# Substitutions in a minibinder against a Kutzneria RES domain protein

A tryptophan sits on a strand of the target, a RES domain-containing protein from Kutzneria, in a site that also includes methionines, loops and a helix bearing aromatic and acidic side chains. Facing it is a helical minibinder of 71 residues. No experiment stands behind these structures or binding outcomes; all are computed.

Target sequence: MRVRCVRAARVVDGVALEDSPWIRIGAEYVVISLMMDSNRRAMLQVVDEARPDPGWFDAEMFETTSTRIPPNWSARVRGTGVIEFAPARWLDDGFWERFYDDERVAVAVFREDLEVILSDSAFVDPHQGTGIEAPSG

Starting binder sequence: SHKEIFEKILNGEISDKEAEKVIKIGMNNVDFGYEAGEYIKNPEFLAALKKRFSPELYDQFVSFAEFFSSS

In silico complex, binder last:
Amino acid sequence: MRVRCVRAARVVDGVALEDSPWIRIGAEYVVISLMMDSNRRAMLQVVDEARPDPGWFDAEMFETTSTRIPPNWSARVRGTGVIEFAPARWLDDGFWERFYDDERVAVAVFREDLEVILSDSAFVDPHQGTGIEAPSG
Amino acid sequence: SHKEIFEKILNGEISDKEAEKVIKIGMNNVDFGYEAGEYIKNPEFLAALKKRFSPELYDQFVSFAEFFSSS
């Protein structure tokens, strides 16, 4: 799933995101995770090829440029009513703690599942033939 | 509860590196999101974050917490 930033997000302190080095209007990003709340709002976790650290941004900032759902996503609902879409192993309790602790197994799991998402996100509709999106991002 | 971590950030009782790590972990947790959404209503907390975090991490945290602050 790929998206293009089409507007700056709201920010609490009144700072616009349009000048941010990781979210630029017109740039494309790969969606690696998604969450939806009970108020019909969504957050996208995106990666930029220039900045590998993932970030969460409001879905209203984006338009979809590739509609493919990553093949390794699972859906989860927890007692808060938030629906999460991510690789199932990233949803396991303690995964992000182990990942940020640099535990070898957690880092390998993250990279393996990310590669599946990135490879799928490069897939283009066969009708278009090429769909080369990477040069701009 | 994540309140203790937010109070340590506000008070400066946590290193920048440890605060960054805890925030990055927490931004994958919905309960953390709701608690963060309450803390970003405090201008002193926002000022403390802005002093400690890169513009990148500050913007990511505020965007994440804002999502939860109105629910």

Each trial makes a substitution in the current lead, initially the starting binder, and is judged against that lead.

## Trial 1: K21→R

K21→R is expected to have essentially no effect on affinity. In binder helix 2, lysine forms a salt bridge with target D101, and arginine reaches target E97 as well. The added pairing brings no evident gain, so lysine stays.

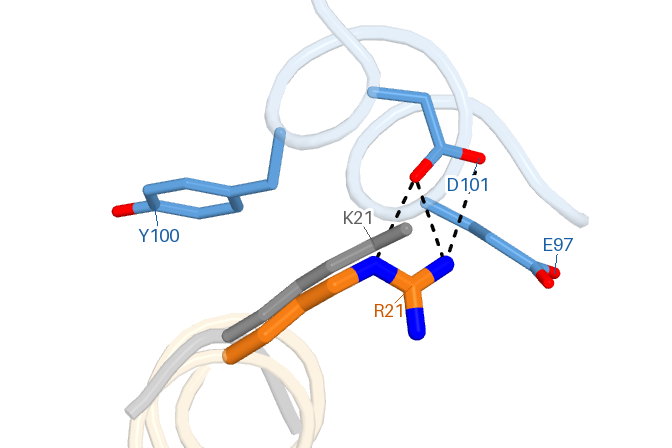
K21→R beside target E97, Y100 and D101, with the old side chain gray, the new one orange and target residues blue. In every panel, a dashed line is a polar contact in that particular model; the discussion ignores those that don't recur across predictions.

## Trial 2: I25→L

With I25→L, the binder is predicted to bind far worse. Both side chains rest against target W96, E97 and Y100 from helix 2, so the contacts do not explain the loss. Isoleucine is kept.

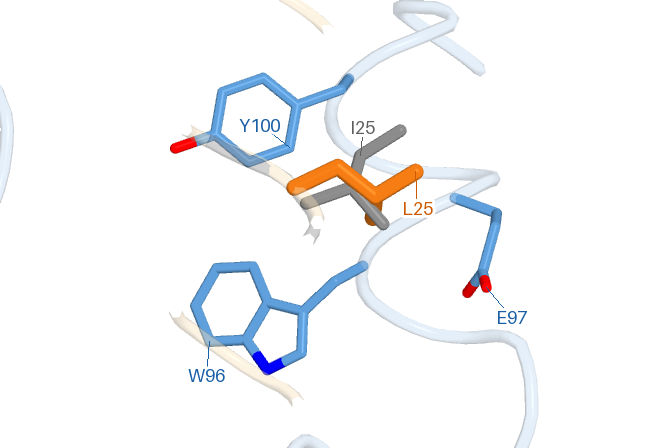
I25→L with target W96, E97 and Y100.

## Trial 3: S71→P

The model suggests that S71→P leaves affinity about where it was. Neither residue steadily touches the target from the binder's tail. Binder K50 and Y58 lose their polar links to target D13, apparently at little cost. Serine remains.

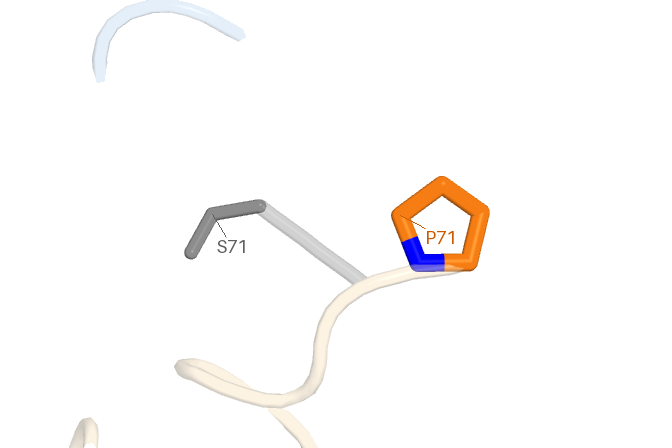
S71→P, with the old binder laid onto the new pose and no target residue close enough to draw.

## Trial 4: I25→K

Variant I25→K is predicted to be affinity-lowering. Lysine keeps target Y100 and adds a salt bridge to D101, but gives up W96 and E97, while binder V30 leaves target V82. The charge pair probably cannot repay the lost packing, and lysine is dropped.

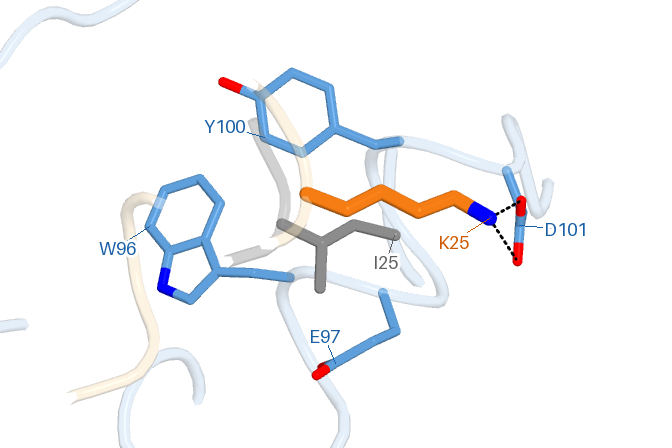
I25→K with target W96, E97, Y100 and D101.

## Trial 5: D59→F

Predicted binding improves with D59→F. In binder helix 5, aspartate touches only target L17, whereas phenylalanine nestles among A9, V11, L17 and F57. A ring likely suits this nonpolar patch better than a charge. Binder Q60 also gains a hydrogen bond to the target W56 backbone. This variant becomes the current lead.

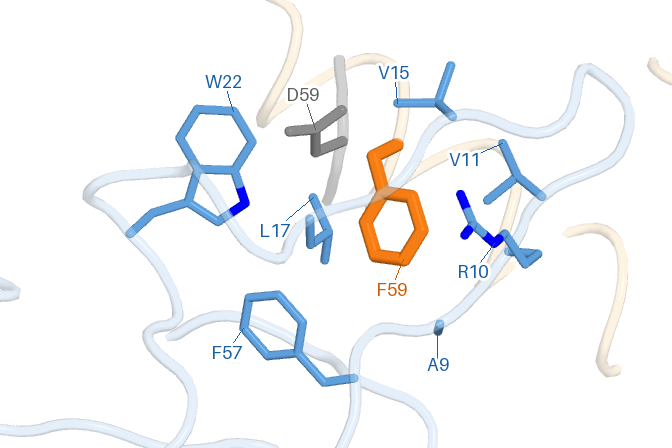
D59→F among target residues including A9, V11, L17 and F57.

## Trial 6: I25→M

The modeled complex suggests that I25→M loosens binding. Methionine meets the same target residues as isoleucine: W96, E97 and Y100. Like leucine and lysine, however, it lacks a branch next to the backbone, so isoleucine's shape may be what matters. The current lead stands.

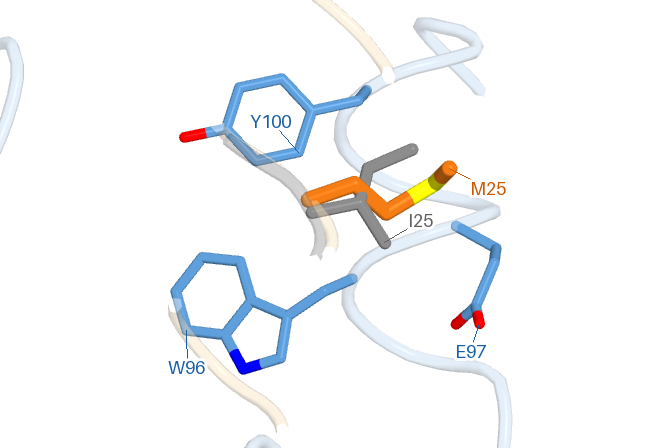
I25→M with target W96, E97 and Y100.

## Trial 7: E56→M

No appreciable effect on affinity is expected from E56→M. Methionine in helix 5 still lies against target W22, but glutamate's salt bridge to target R51 disappears, as do polar links from binder K24, N28 and Q60. Why this costs so little is unclear. Glutamate stays.

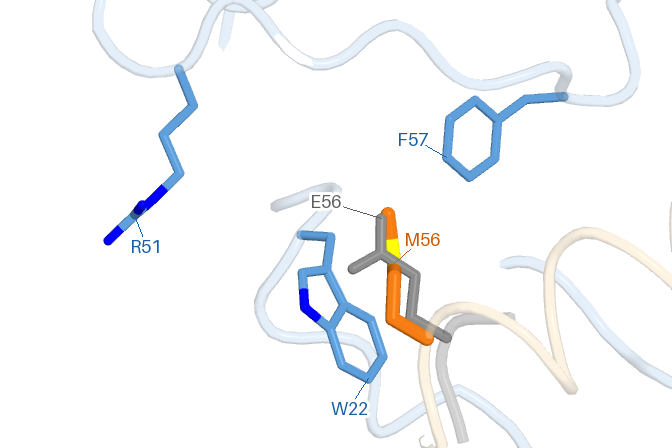
E56→M with target W22, R51 and F57.

## Trial 8: F64→M

If F64→M is made, the binder is predicted to bind better. From helix 5, methionine keeps the ring's contacts with target M35 and W56 and adds M43, perhaps because a flexible chain follows this surface more closely. Binder Q60 also settles against target G55. The substitution is carried forward.

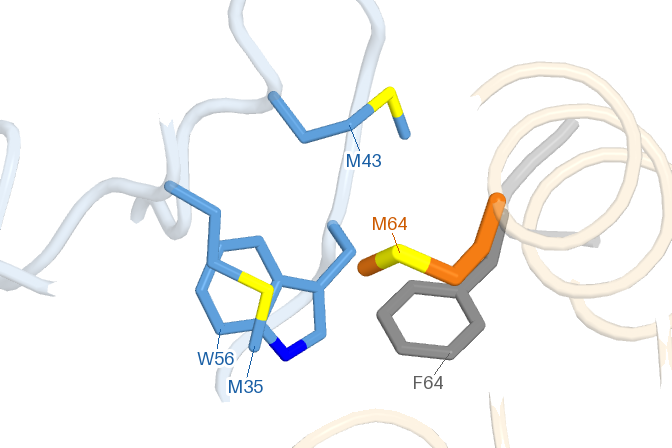
F64→M with target M35, M43 and W56.

## Trial 9: I25→L

The model suggests that I25→L leaves affinity far lower than in the current lead. Leucine again touches target W96, E97 and Y100, but binder N28, V30 and F59 lose contact with target Q45, E84 and M61, respectively. A local shape change may shift the wider interface. Isoleucine remains.

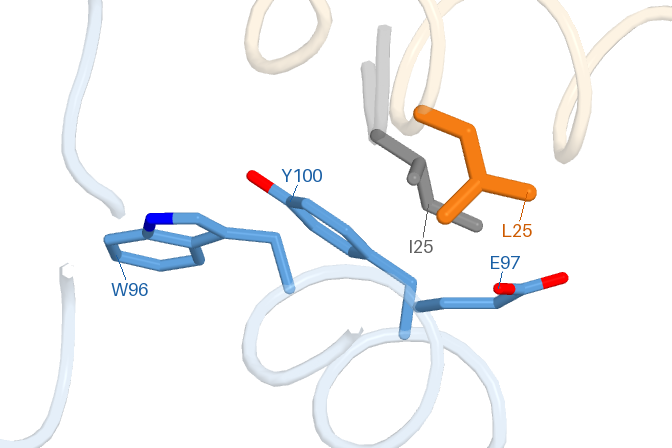
I25→L with target W96, E97 and Y100.

## Trial 10: F53→L

Variant F53→L is predicted to be affinity-enhancing. Neither side chain in this binder loop makes lasting contact with the target, so the benefit is presumably indirect. Elsewhere, binder M27 gains packing against target W56, and binder E66 forms a salt bridge with target R10. Leucine joins the current lead.

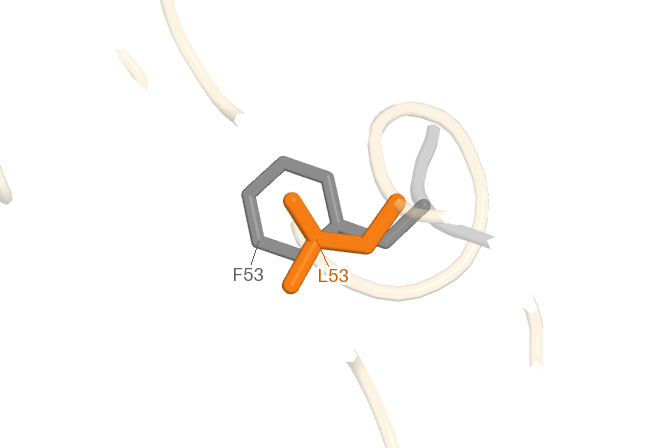
F53→L, with no target residue near enough to draw.

## Trial 11: F59→K

Computed binding worsens with F59→K. Phenylalanine now lies among target A9, R10, A16, L17, F57 and M61, while lysine only grazes V11. The salt bridge from binder E66 to target R10 also breaks. As with aspartate, a charge seems ill-suited to this largely nonpolar patch, and phenylalanine stays.

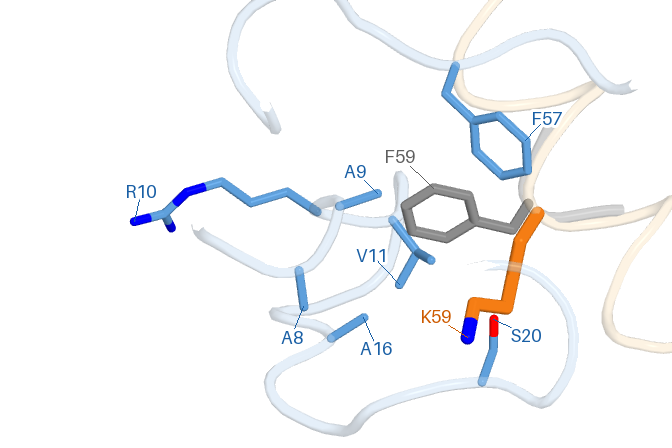
F59→K near target residues including A9, R10, V11 and F57.

## Trial 12: N28→H

In the modeled complex, N28→H loosens binding. Asparagine in helix 2 hydrogen-bonds to target Q45 and W56 and leans on W96. Histidine touches both tryptophans but hydrogen-bonds to W96 instead, and binder I25 loses contact with that residue. The smaller amide appears to fit better and is retained.

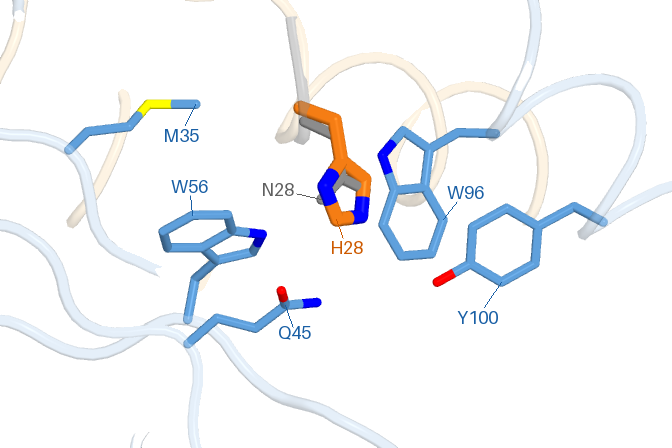
N28→H with target M35, Q45, W56, W96 and Y100.

## Trial 13: M64→A

The predicted effect of M64→A on affinity is strongly detrimental. Methionine spans target M35, M43 and W56, whereas alanine merely brushes M43. A methyl group probably leaves empty the space that methionine or phenylalanine can occupy. Methionine is kept.

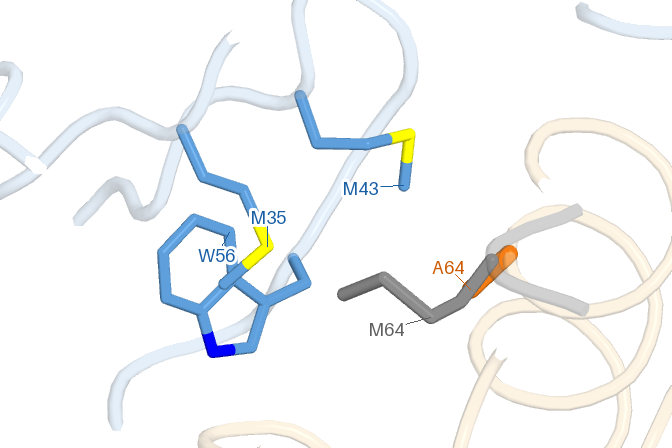
M64→A with target M35, M43 and W56.

## Trial 14: V62→T

With V62→T, the binder is expected to bind about equally well. Threonine, similar in shape to valine, trades packing against target R10 for a hydrogen bond, and its helix 5 neighbor S63 also bonds to that arginine. Either chemistry seems acceptable here, and valine stays.

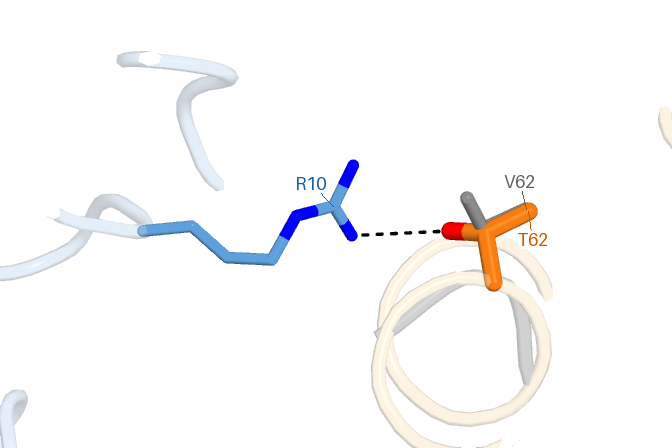
V62→T beside target R10.

## Trial 15: F67→Y

The model suggests that F67→Y leaves affinity lower than before. Both rings, in helix 5, lie against target D37, R41, A42 and M43. Tyrosine adds a hydrogen bond to the D37 backbone, but binder S71 loses its bonds to target D37 and R41, and binder Y34 its bond to target T80. Accommodating the hydroxyl may cost more than it returns, so phenylalanine remains.

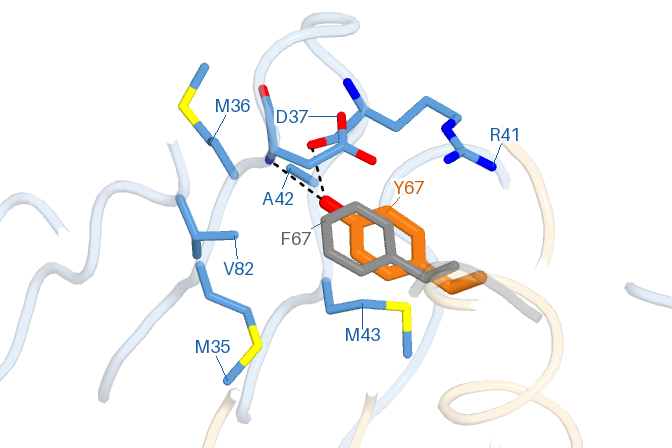
F67→Y among target residues including D37, R41, A42 and M43.

## Trial 16: Q60→N

Variant Q60→N is predicted to lower affinity sharply. The shorter amide in helix 5 keeps target G55 and the hydrogen bond to the W56 backbone, but rests against W56 instead of F57. Contacts elsewhere rearrange, suggesting that glutamine's length helps set the spacing between the proteins. Glutamine is retained.

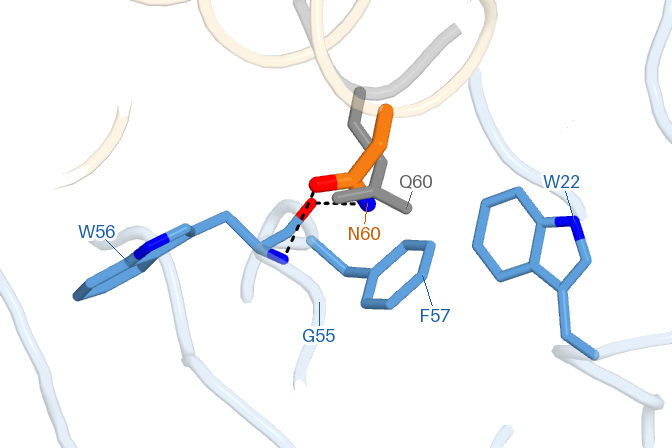
Q60→N with target W22, G55, W56 and F57.

## Trial 17: M27→P

Predicted binding worsens greatly with M27→P. Proline touches target M35 and W56 but loses methionine's backbone hydrogen bond to W56, and binder N28 and V30 lose contacts too. Proline's constrained backbone may distort this part of helix 2. The current lead is unchanged.

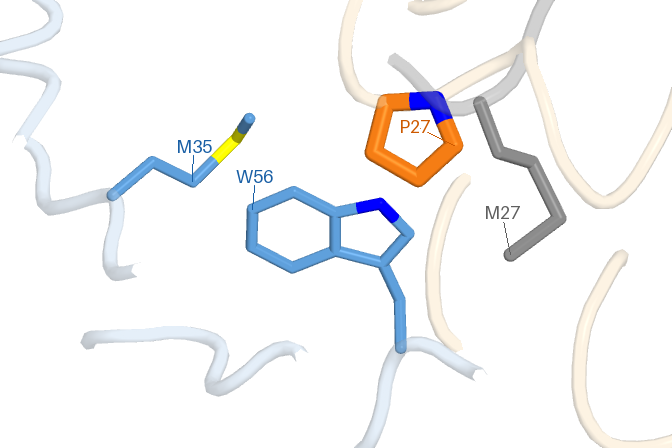
M27→P with target M35 and W56.

## Trial 18: N28→W

The modeled complex suggests that N28→W loosens binding greatly. Tryptophan spreads across target S33, Q45, W56, W90 and W96, yet forfeits the hydrogen bonds to Q45 and W56. As with histidine, added bulk seems a poor exchange for those bonds, and asparagine stays.

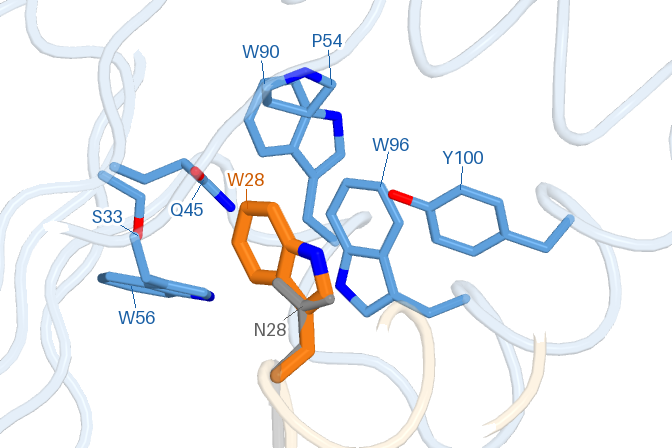
N28→W among target residues including Q45, W56, W90 and W96.

## The resulting design: F53→L/D59→F/F64→M

The best design overall carries F53→L/D59→F/F64→M and is predicted to bind far better than the starting binder, with a confidently modeled interface.

Final binder sequence: SHKEIFEKILNGEISDKEAEKVIKIGMNNVDFGYEAGEYIKNPEFLAALKKRLSPELYFQFVSMAEFFSSS

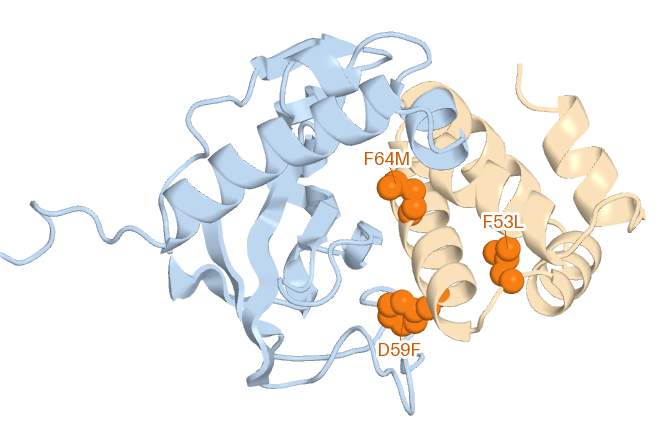
The whole final complex, with the target pale blue, the binder pale orange and the side chains of F53→L/D59→F/F64→M as orange spheres.

## What this target wants from a binder

Along binder helix 5, the predictions favor well-fitted nonpolar side chains: phenylalanine at 59 for the patch around target L17 and F57, methionine at 64 for target M35, M43 and W56, and phenylalanine over tyrosine at 67. Around target W56, they favor hydrogen bonds from binder N28, Q60 and the M27 backbone. Against the target helix carrying W96 and Y100, they prefer isoleucine at binder position 25 to every replacement tried. Leucine at binder position 53 appears to help indirectly.

In the binder, the predictions argue against charge at 59, alanine at 64, proline at 27, rings at 28 and a shorter amide at 60. Positions 21, 56, 62 and 71 tolerate the substitutions tried without gaining from them. Fit appears to matter more than added contacts, and even a conservative substitution such as I25→L or Q60→N can carry a large predicted cost.